The target was a YqeG family HAD IIIA-type phosphatase from a Clostridiaceae bacterium.

Target sequence: MKGGDYLILSKNLIPDRVVQKVSEFPFQEWKEKGYAFAFLDLDNTISKDRATEPDEYSFEVIRLIRTAGFQPCLVSNAKSSRSAAFATSLGIPFIDYAGKPSPKGVFRAIQIMNANKERCIMFGDQIFTDILAAKRAGIMAVLVEPYDKKEIFYVRLKRIPEWIIRNIYGF

Starting minibinder sequence: QTLYERLYNRYRRYNGGEDVDPIDVAIYGFMAAPDIDDDDDDDDDDDDEYSDEEKISLMIKNMIIIIIYVLLEL

Modelled complex:
Amino acid sequence: MKGGDYLILSKNLIPDRVVQKVSEFPFQEWKEKGYAFAFLDLDNTISKDRATEPDEYSFEVIRLIRTAGFQPCLVSNAKSSRSAAFATSLGIPFIDYAGKPSPKGVFRAIQIMNANKERCIMFGDQIFTDILAAKRAGIMAVLVEPYDKKEIFYVRLKRIPEWIIRNIYGF
Amino acid sequence: QTLYERLYNRYRRYNGGEDVDPIDVAIYGFMAAPDIDDDDDDDDDDDDEYSDEEKISLMIKNMIIIIIYVLLEL
């Protein structure tokens, strides 16, 4: 593994695809290309920011993923108790303390799902954590727009460096 | 321990105890700052309350580090 895999290179900040919602991703098309594993960030990806339990959208997303033949896994920086509560409610496996932007949590998800890199897609709303971790791990990365637009002050600050990157690279 | 030291040590643990790149610590701290008080306690229960000023100050410092890093890469 070379230093370039873990460095912040601008190429690792560019998602392979951008969608408004996880549910709008064309899972069947990518299933036909051999993909079978969907790694999901929690906040603003399948739930509202810092939500304590799944909502109707969360369950819809899991249902859509499974109907297309994908196996979902939660990959979150959240602590074990919160990650486990969400995962148990949704009936899916999880990785807690993923440590994004490090790719190590993504590697753990590949291992527990008995997957390989070529068949995995990471979904998340944050360029500097979700996209960077996925690209460093060598898997397809899909950027989703934030699910909850009512963000508290510090969450809004997170968007500033992301806005810079999106504007430079046009995505 | 200082808030930065708590952040650095938390991130290092998630990376198997290896030395970590300061820019990745800054990214983690900026993106995960709301969760820093939610660390599962190992041994630090008595020291773990940090003021809002400390949390905001570290968050802004980390944001500035990220922006500078991005600009220098261009």

All structures and effects described here came from computation, and none was measured experimentally.

In trial 1, the binder change M63R was predicted to weaken binding greatly relative to the starting design, which served as the reference. Met63, in the binder's third helix, had rested against target Ile160 and Pro161. The arginine variant could not be placed reliably, so its contacts were unknown, but a charged group probably suited this nonpolar patch poorly.

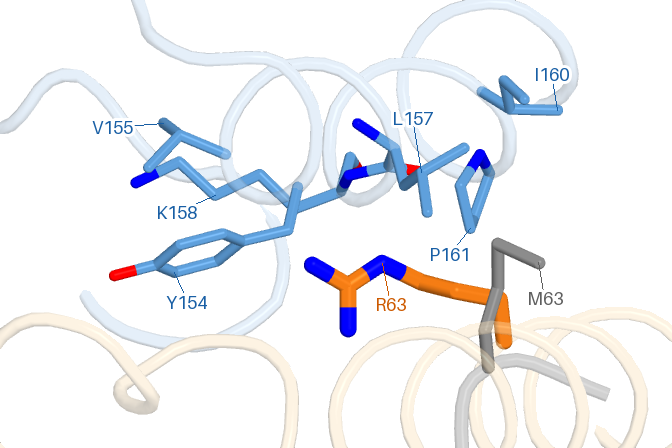
M63R near target Leu157, Ile160 and Pro161, with the old side chain in gray, the new one in orange and target residues in blue. Each close-up shows one of several predicted models, with close polar atoms joined by dashes; the discussion ignores those that don't recur across predictions.

Trial 2, Y69M/V70L, ranked about level with the reference and was not kept. In the third helix, Met69 reached target Leu9, whereas Tyr69 had lacked a consistent partner, and Leu70 covered target Phe128 and Ile165 as valine had. Binder Glu73 also gained a hydrogen bond to target Ser10. The added contacts brought no evident advantage.

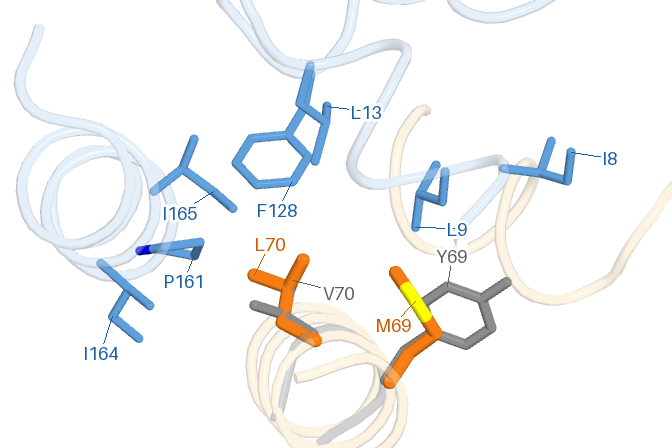
Y69M/V70L with target Leu9, Phe128 and Ile165.

In trial 3, E18N/F30L left predicted affinity essentially unchanged, and the reference stood. Binder loop residue 18 lost its salt bridge to target Lys104, while Leu30 in the second helix preserved the phenylalanine's contacts with target Leu157, Lys158 and Pro161. Binder Ile56 additionally met target Phe153. The salt bridge therefore seemed dispensable, and an aliphatic side chain adequate at position 30.

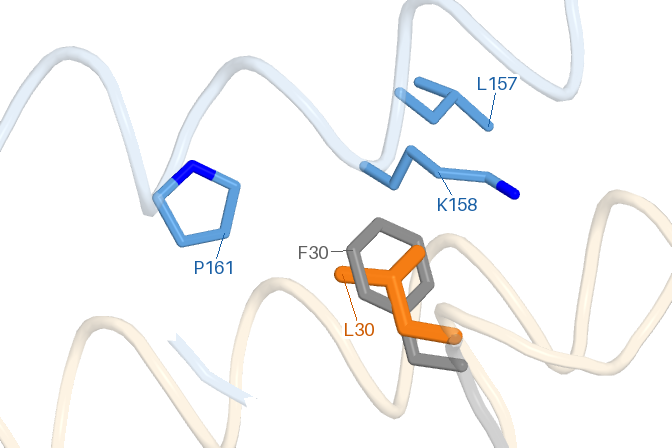
F30L beside target Leu157, Lys158 and Pro161.

Trial 4, A32Q, was predicted to strengthen binding. Ala32, in the second helix, had made no lasting contact, and the longer glutamine only grazed target Asn77 and Lys158. Elsewhere, the binder's Ala33 backbone formed a hydrogen bond to target Lys158, binder Met59 settled against that lysine, and binder Asp38 formed a salt bridge with target Lys79. The benefit may thus have been indirect. This variant became the reference.

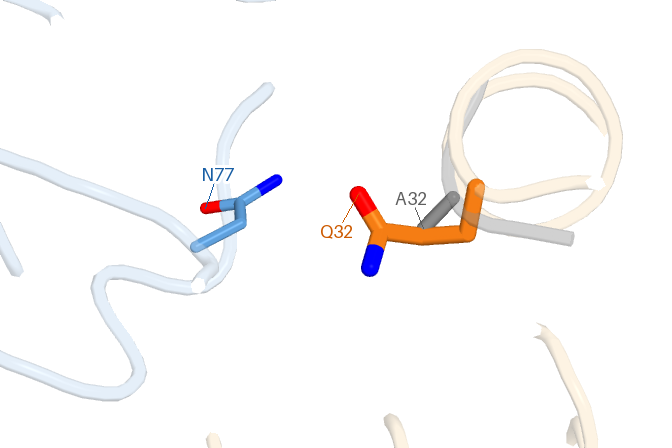
A32Q next to target Asn77.

In trial 5, Y14M/I27E ranked far worse than the new reference. Met14, in the first helix, kept the contact with target Tyr97 and added Gly99. Glu27, in the second, took the isoleucine's place against target Pro101 and Phe128, while the Ala33 hydrogen bond and Asp38 salt bridge of the binder disappeared. Burying a carboxylate against nonpolar rings was a plausible cause, although neither change was tested alone.

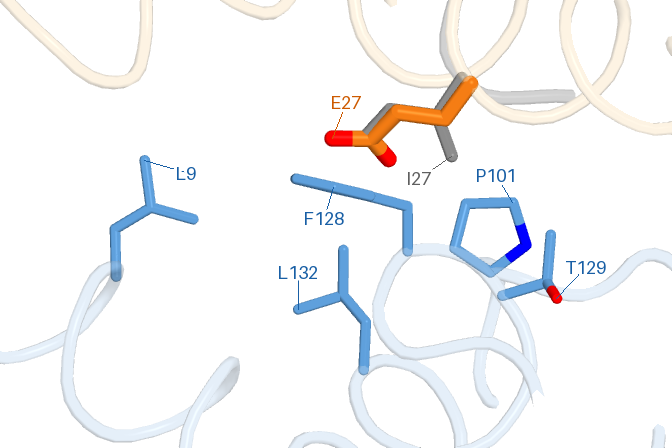
I27E among target Pro101, Phe128 and Leu132.

Trial 6, Y14W/F30Q, lowered predicted affinity. Binder Trp14 lay against target Tyr97 as tyrosine had. Gln30, however, replaced the phenylalanine's packing against target Leu157, Lys158 and Pro161 with a hydrogen bond to the Leu157 backbone. The binder's third helix gained contacts with target Phe153 and Tyr154, but its Ala33 and Asp38 again lost their polar links. Reduced nonpolar coverage at position 30 may have contributed.

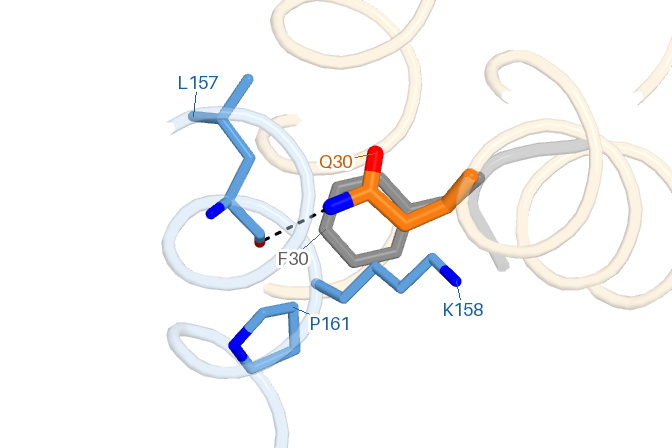
F30Q with target Leu157, Lys158 and Pro161.

In trial 7, D21P was about as likely to bind as the reference, by the model. Asp21, in the loop between the binder's first two helices, had no regular partner, whereas proline leaned on target Tyr6 and Leu7. This extra nonpolar contact was apparently insufficient by itself, and the reference was unchanged.

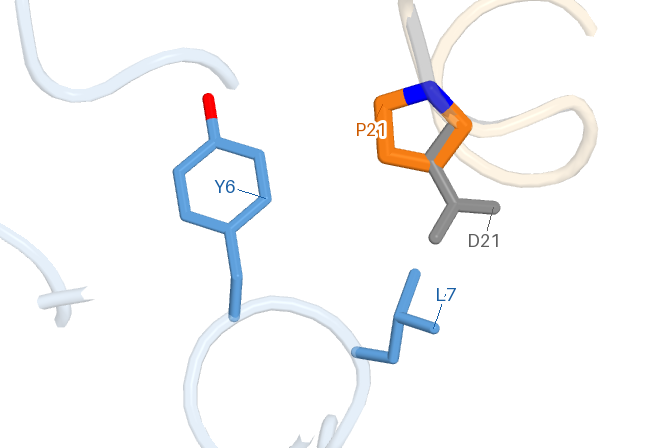
D21P alongside target Tyr6 and Leu7.

Trial 8, E73Q, also ranked about the same and was set aside. Near the end of the third helix, Glu73 had touched target Leu9 and made hydrogen bonds to the Leu9 and Ser10 backbone and the Ser10 side chain. Glutamine instead contacted target Ile8 and bonded to its backbone, suggesting that a negative charge was unnecessary here.

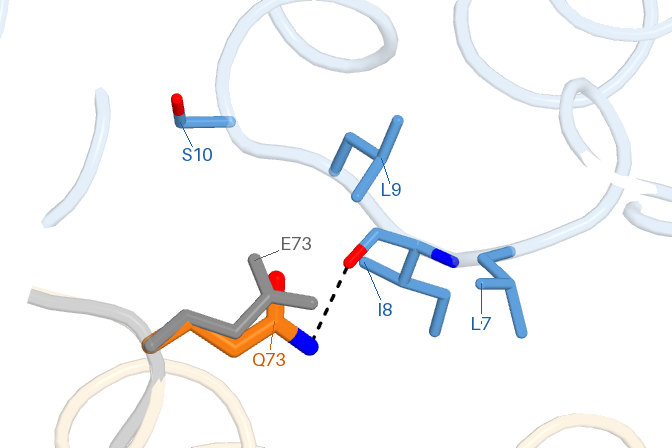
E73Q near target Ile8, Leu9 and Ser10.

In trial 9, Y28L/M31Y was predicted to weaken binding. In the second helix, Leu28 gave up the tyrosine's contact with target Asn77. Tyr31 retained the methionine's contacts with target Gln126, Thr129 and Lys158, adding Phe128 and a hydrogen bond to Glu162. Meanwhile, binder Tyr11 lost its hydrogen bonds to the target backbone at Gly99 and Ser102. The losses may have outweighed the gains, but this trial could not separate the two changes.

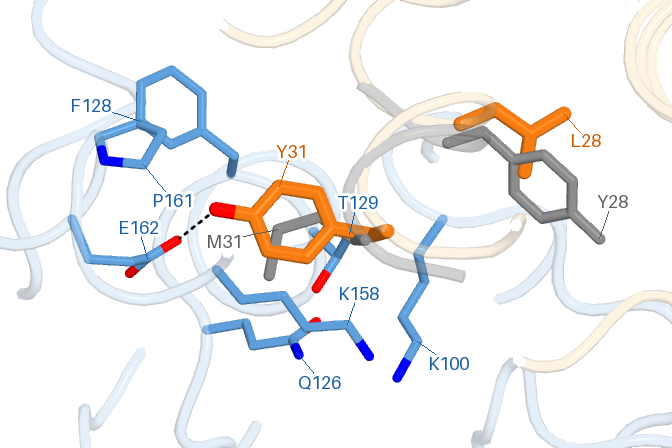
Y28L/M31Y with target Gln126, Phe128, Thr129, Lys158 and Glu162.

Trial 10, D35N/L74R, made no appreciable difference to predicted affinity and was not retained. In the binder's acidic loop, Asn35 only brushed target Arg50, with which aspartate had formed a salt bridge. The terminal Arg74 lay against target Ile168 as leucine had, perhaps using its aliphatic stem while leaving the charge exposed.

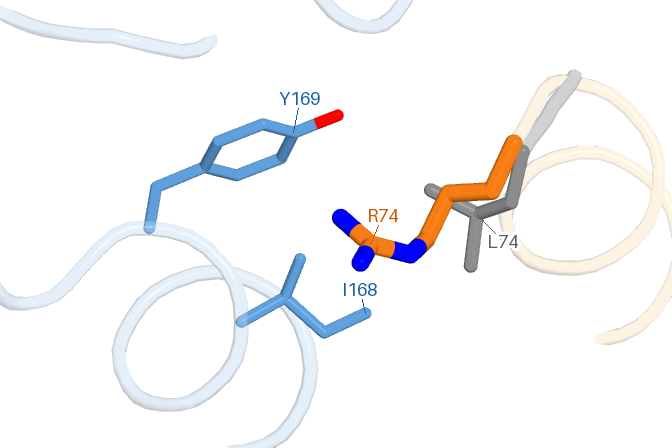
L74R beside target Ile168 and Tyr169.

In trial 11, Y11E/D21R was less likely to bind, by the model. Tyr11, in the first helix, had bonded to the target backbone at Gly99 and Ser102, whereas glutamate scarcely reached Gly99. Binder Arg21 gained a contact with target Leu7 but brought its positive charge close to target Arg136. The lost hydrogen bonds, charge repulsion or both could have been responsible.

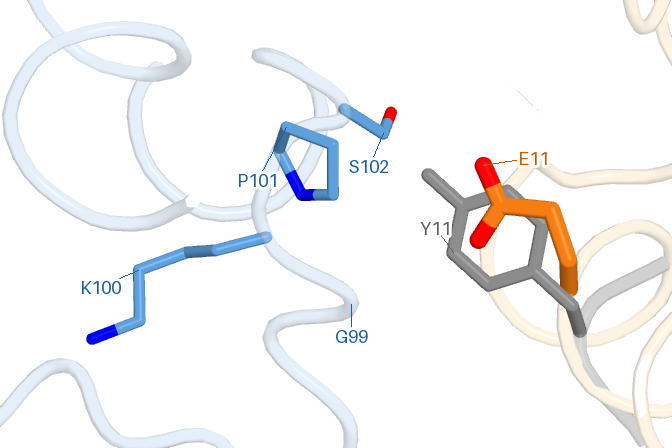
Y11E at the target loop from Gly99 to Ser102.

Trial 12, Y11K/Y28S, gave much lower predicted affinity. Binder Lys11 kept a hydrogen bond to the backbone of target Gly99 but not Ser102, and the small Ser28 no longer reached target Asn77. Nearby, binder Asn15 rearranged its hydrogen bonds and binder Glu18 lost its salt bridge to target Lys104. Removing both aromatic rings probably loosened this region, though their shares remained unresolved.

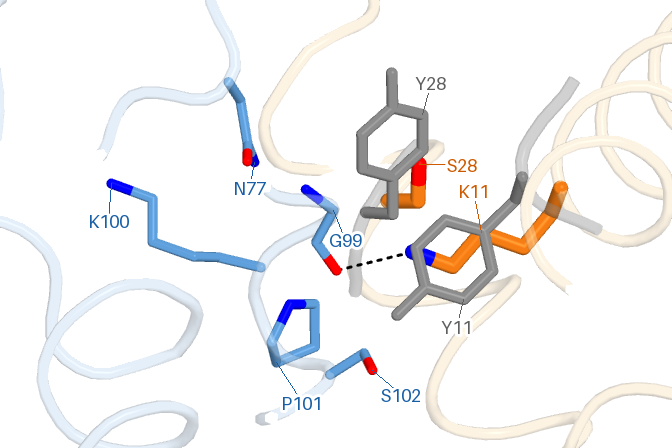
Y11K/Y28S with target Asn77, Gly99, Pro101 and Ser102.

In trial 13, N15W ranked on a par with the reference, which stayed in place. Asn15, in the first helix, had made hydrogen bonds to target Ser102 and Lys104; tryptophan instead spread over Ser102, Pro103 and Lys104. Binder Tyr11 also lost its hold on target Gly99. Broader packing appeared roughly to offset the missing polar interactions.

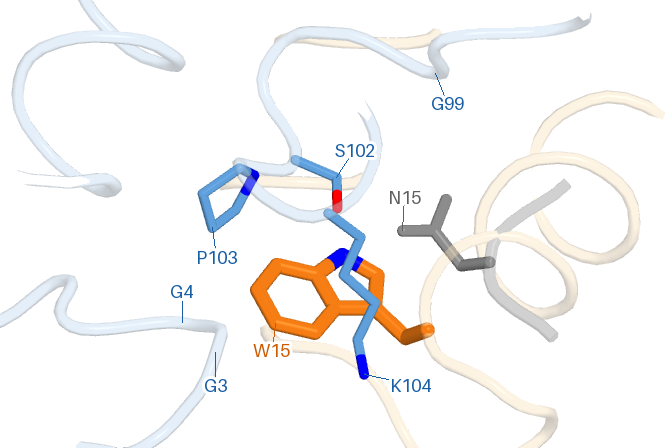
N15W near target Ser102, Pro103 and Lys104.

Trial 14, M31E/A33K, was predicted to weaken binding. Binder Glu31 formed a salt bridge with target Lys158, but lost the methionine's contact with Gln126 and approached the negatively charged Glu162. Binder Lys33 paired with target Asp49, but sat near the positively charged Lys158 without alanine's backbone hydrogen bond to it. On this surface of mixed charge, repulsion may have outweighed the new salt bridges.

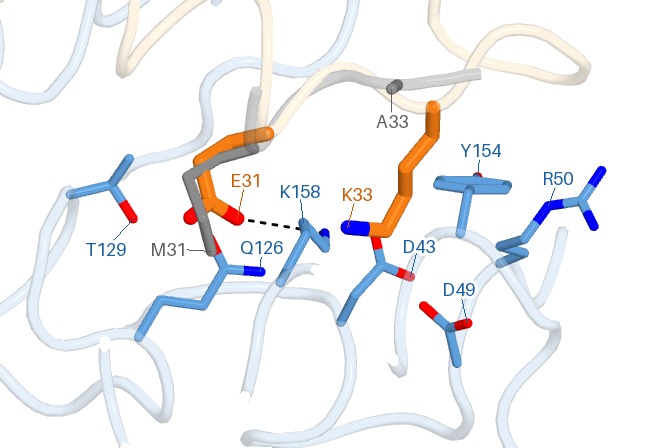
M31E/A33K among target Asp49, Arg50, Thr129 and Lys158.

In trial 15, I66V ranked worse. Valine, in the third helix, still touched target Phe128, but with one carbon fewer than isoleucine it probably filled the space less well. Binder Ala33 and Met59 also lost their links to target Lys158, and binder Asp38 its salt bridge to target Lys79, so the effect may have spread beyond the site.

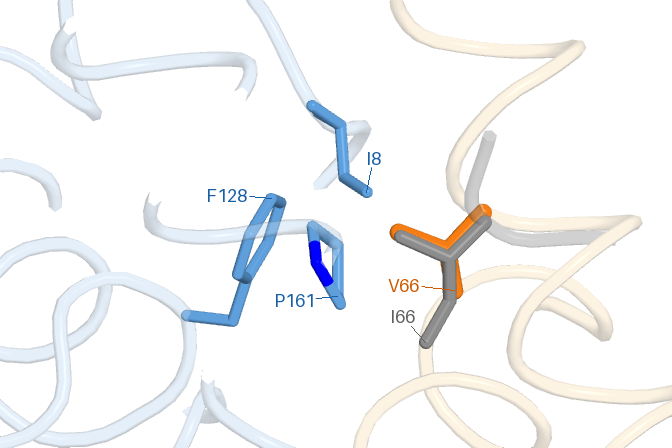
I66V with target Ile8, Phe128 and Pro161.

Trial 16, D21P/M31Y, gave higher predicted affinity. Binder Pro21 again met target Tyr6 and Leu7. Tyr31 kept the methionine's contacts, extended to target Phe128 and Glu162, and formed a hydrogen bond to the latter, as suits a ring tipped with a hydroxyl. Because D21P alone had been neutral, Tyr31 probably supplied the gain, either by itself or together with proline. In contrast to trial 9, binder Tyr28 was present and binder Tyr11 stayed bonded to target Ser102, although it again left Gly99. Both changes joined A32Q in the reference.

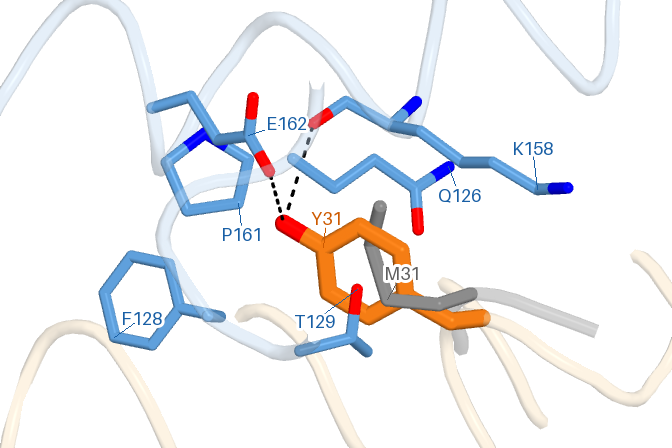
M31Y among target Gln126, Phe128, Thr129, Lys158 and Glu162.

In trial 17, Y14R/E54Q was less likely to bind than this updated reference, by the model. Binder Tyr14 had covered target Tyr97 and Gly99, while arginine reached only Tyr97. Position 54, in the third helix, had no persistent target contact in either form. Poorer packing or the binder's reduced negative charge could have mattered, but the contacts did not settle the cause.

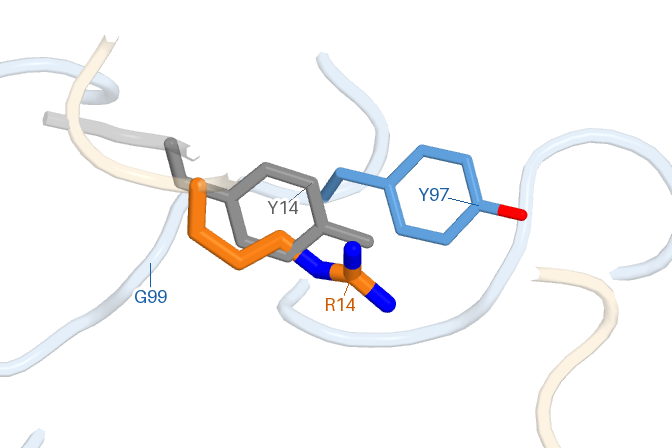
Y14R beside target Tyr97 and Gly99.

Trial 18, Y69H, left predicted binding much as it was and was not adopted. Histidine preserved the tyrosine's contact with target Leu9 but not its hydrogen bond to the target Leu7 backbone, while binder Glu18 regained its salt bridge to target Lys104. As in trial 2, position 69 appeared tolerant of substitution.

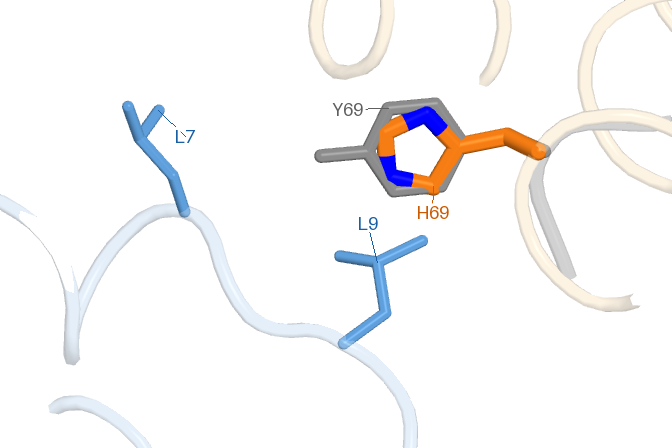
Y69H next to target Leu7 and Leu9.

The best design overall was that of trial 16, carrying D21P/M31Y/A32Q. It ranked far better than the starting design, and its interface was modelled with confidence.

Final minibinder sequence: QTLYERLYNRYRRYNGGEDVPPIDVAIYGFYQAPDIDDDDDDDDDDDDEYSDEEKISLMIKNMIIIIIYVLLEL

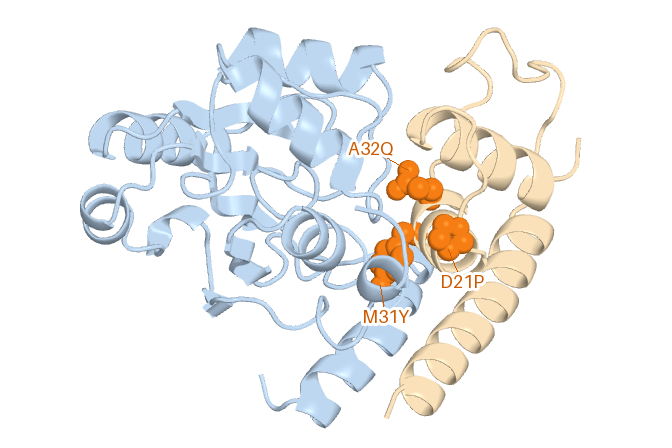
The whole final complex, with the target in pale blue, the binder in pale orange and the D21P/M31Y/A32Q side chains as orange spheres.

Taken together, the predictions favored a nonpolar binder face over target Pro101, Phe128 and the helix spanning Leu157 to Ile168. That face comprised binder Ile27, Phe30, Met59, Met63, Ile66, Ile67 and Val70, with the most direct evidence for methionine over arginine at 63 and isoleucine over valine at 66. Leucine appeared acceptable at 30 and 70. Beside this core, the predictions favored uncharged side chains able to form hydrogen bonds: glutamine at 32 toward target Asn77, and tyrosine at 31 toward target Glu162, accompanied by proline at 21. They also supported keeping the binder's tyrosines at 11, 14 and 28, although these were only replaced in paired changes.

The features to avoid, by the model, were charged or polar side chains in the nonpolar core, a smaller residue at 66, and like charges near target Arg136, Lys158 or Glu162. The substitutions tried at binder positions 15, 18, 35, 69, 73 and 74 had little effect on predicted affinity, even when they removed a salt bridge or hydrogen bond.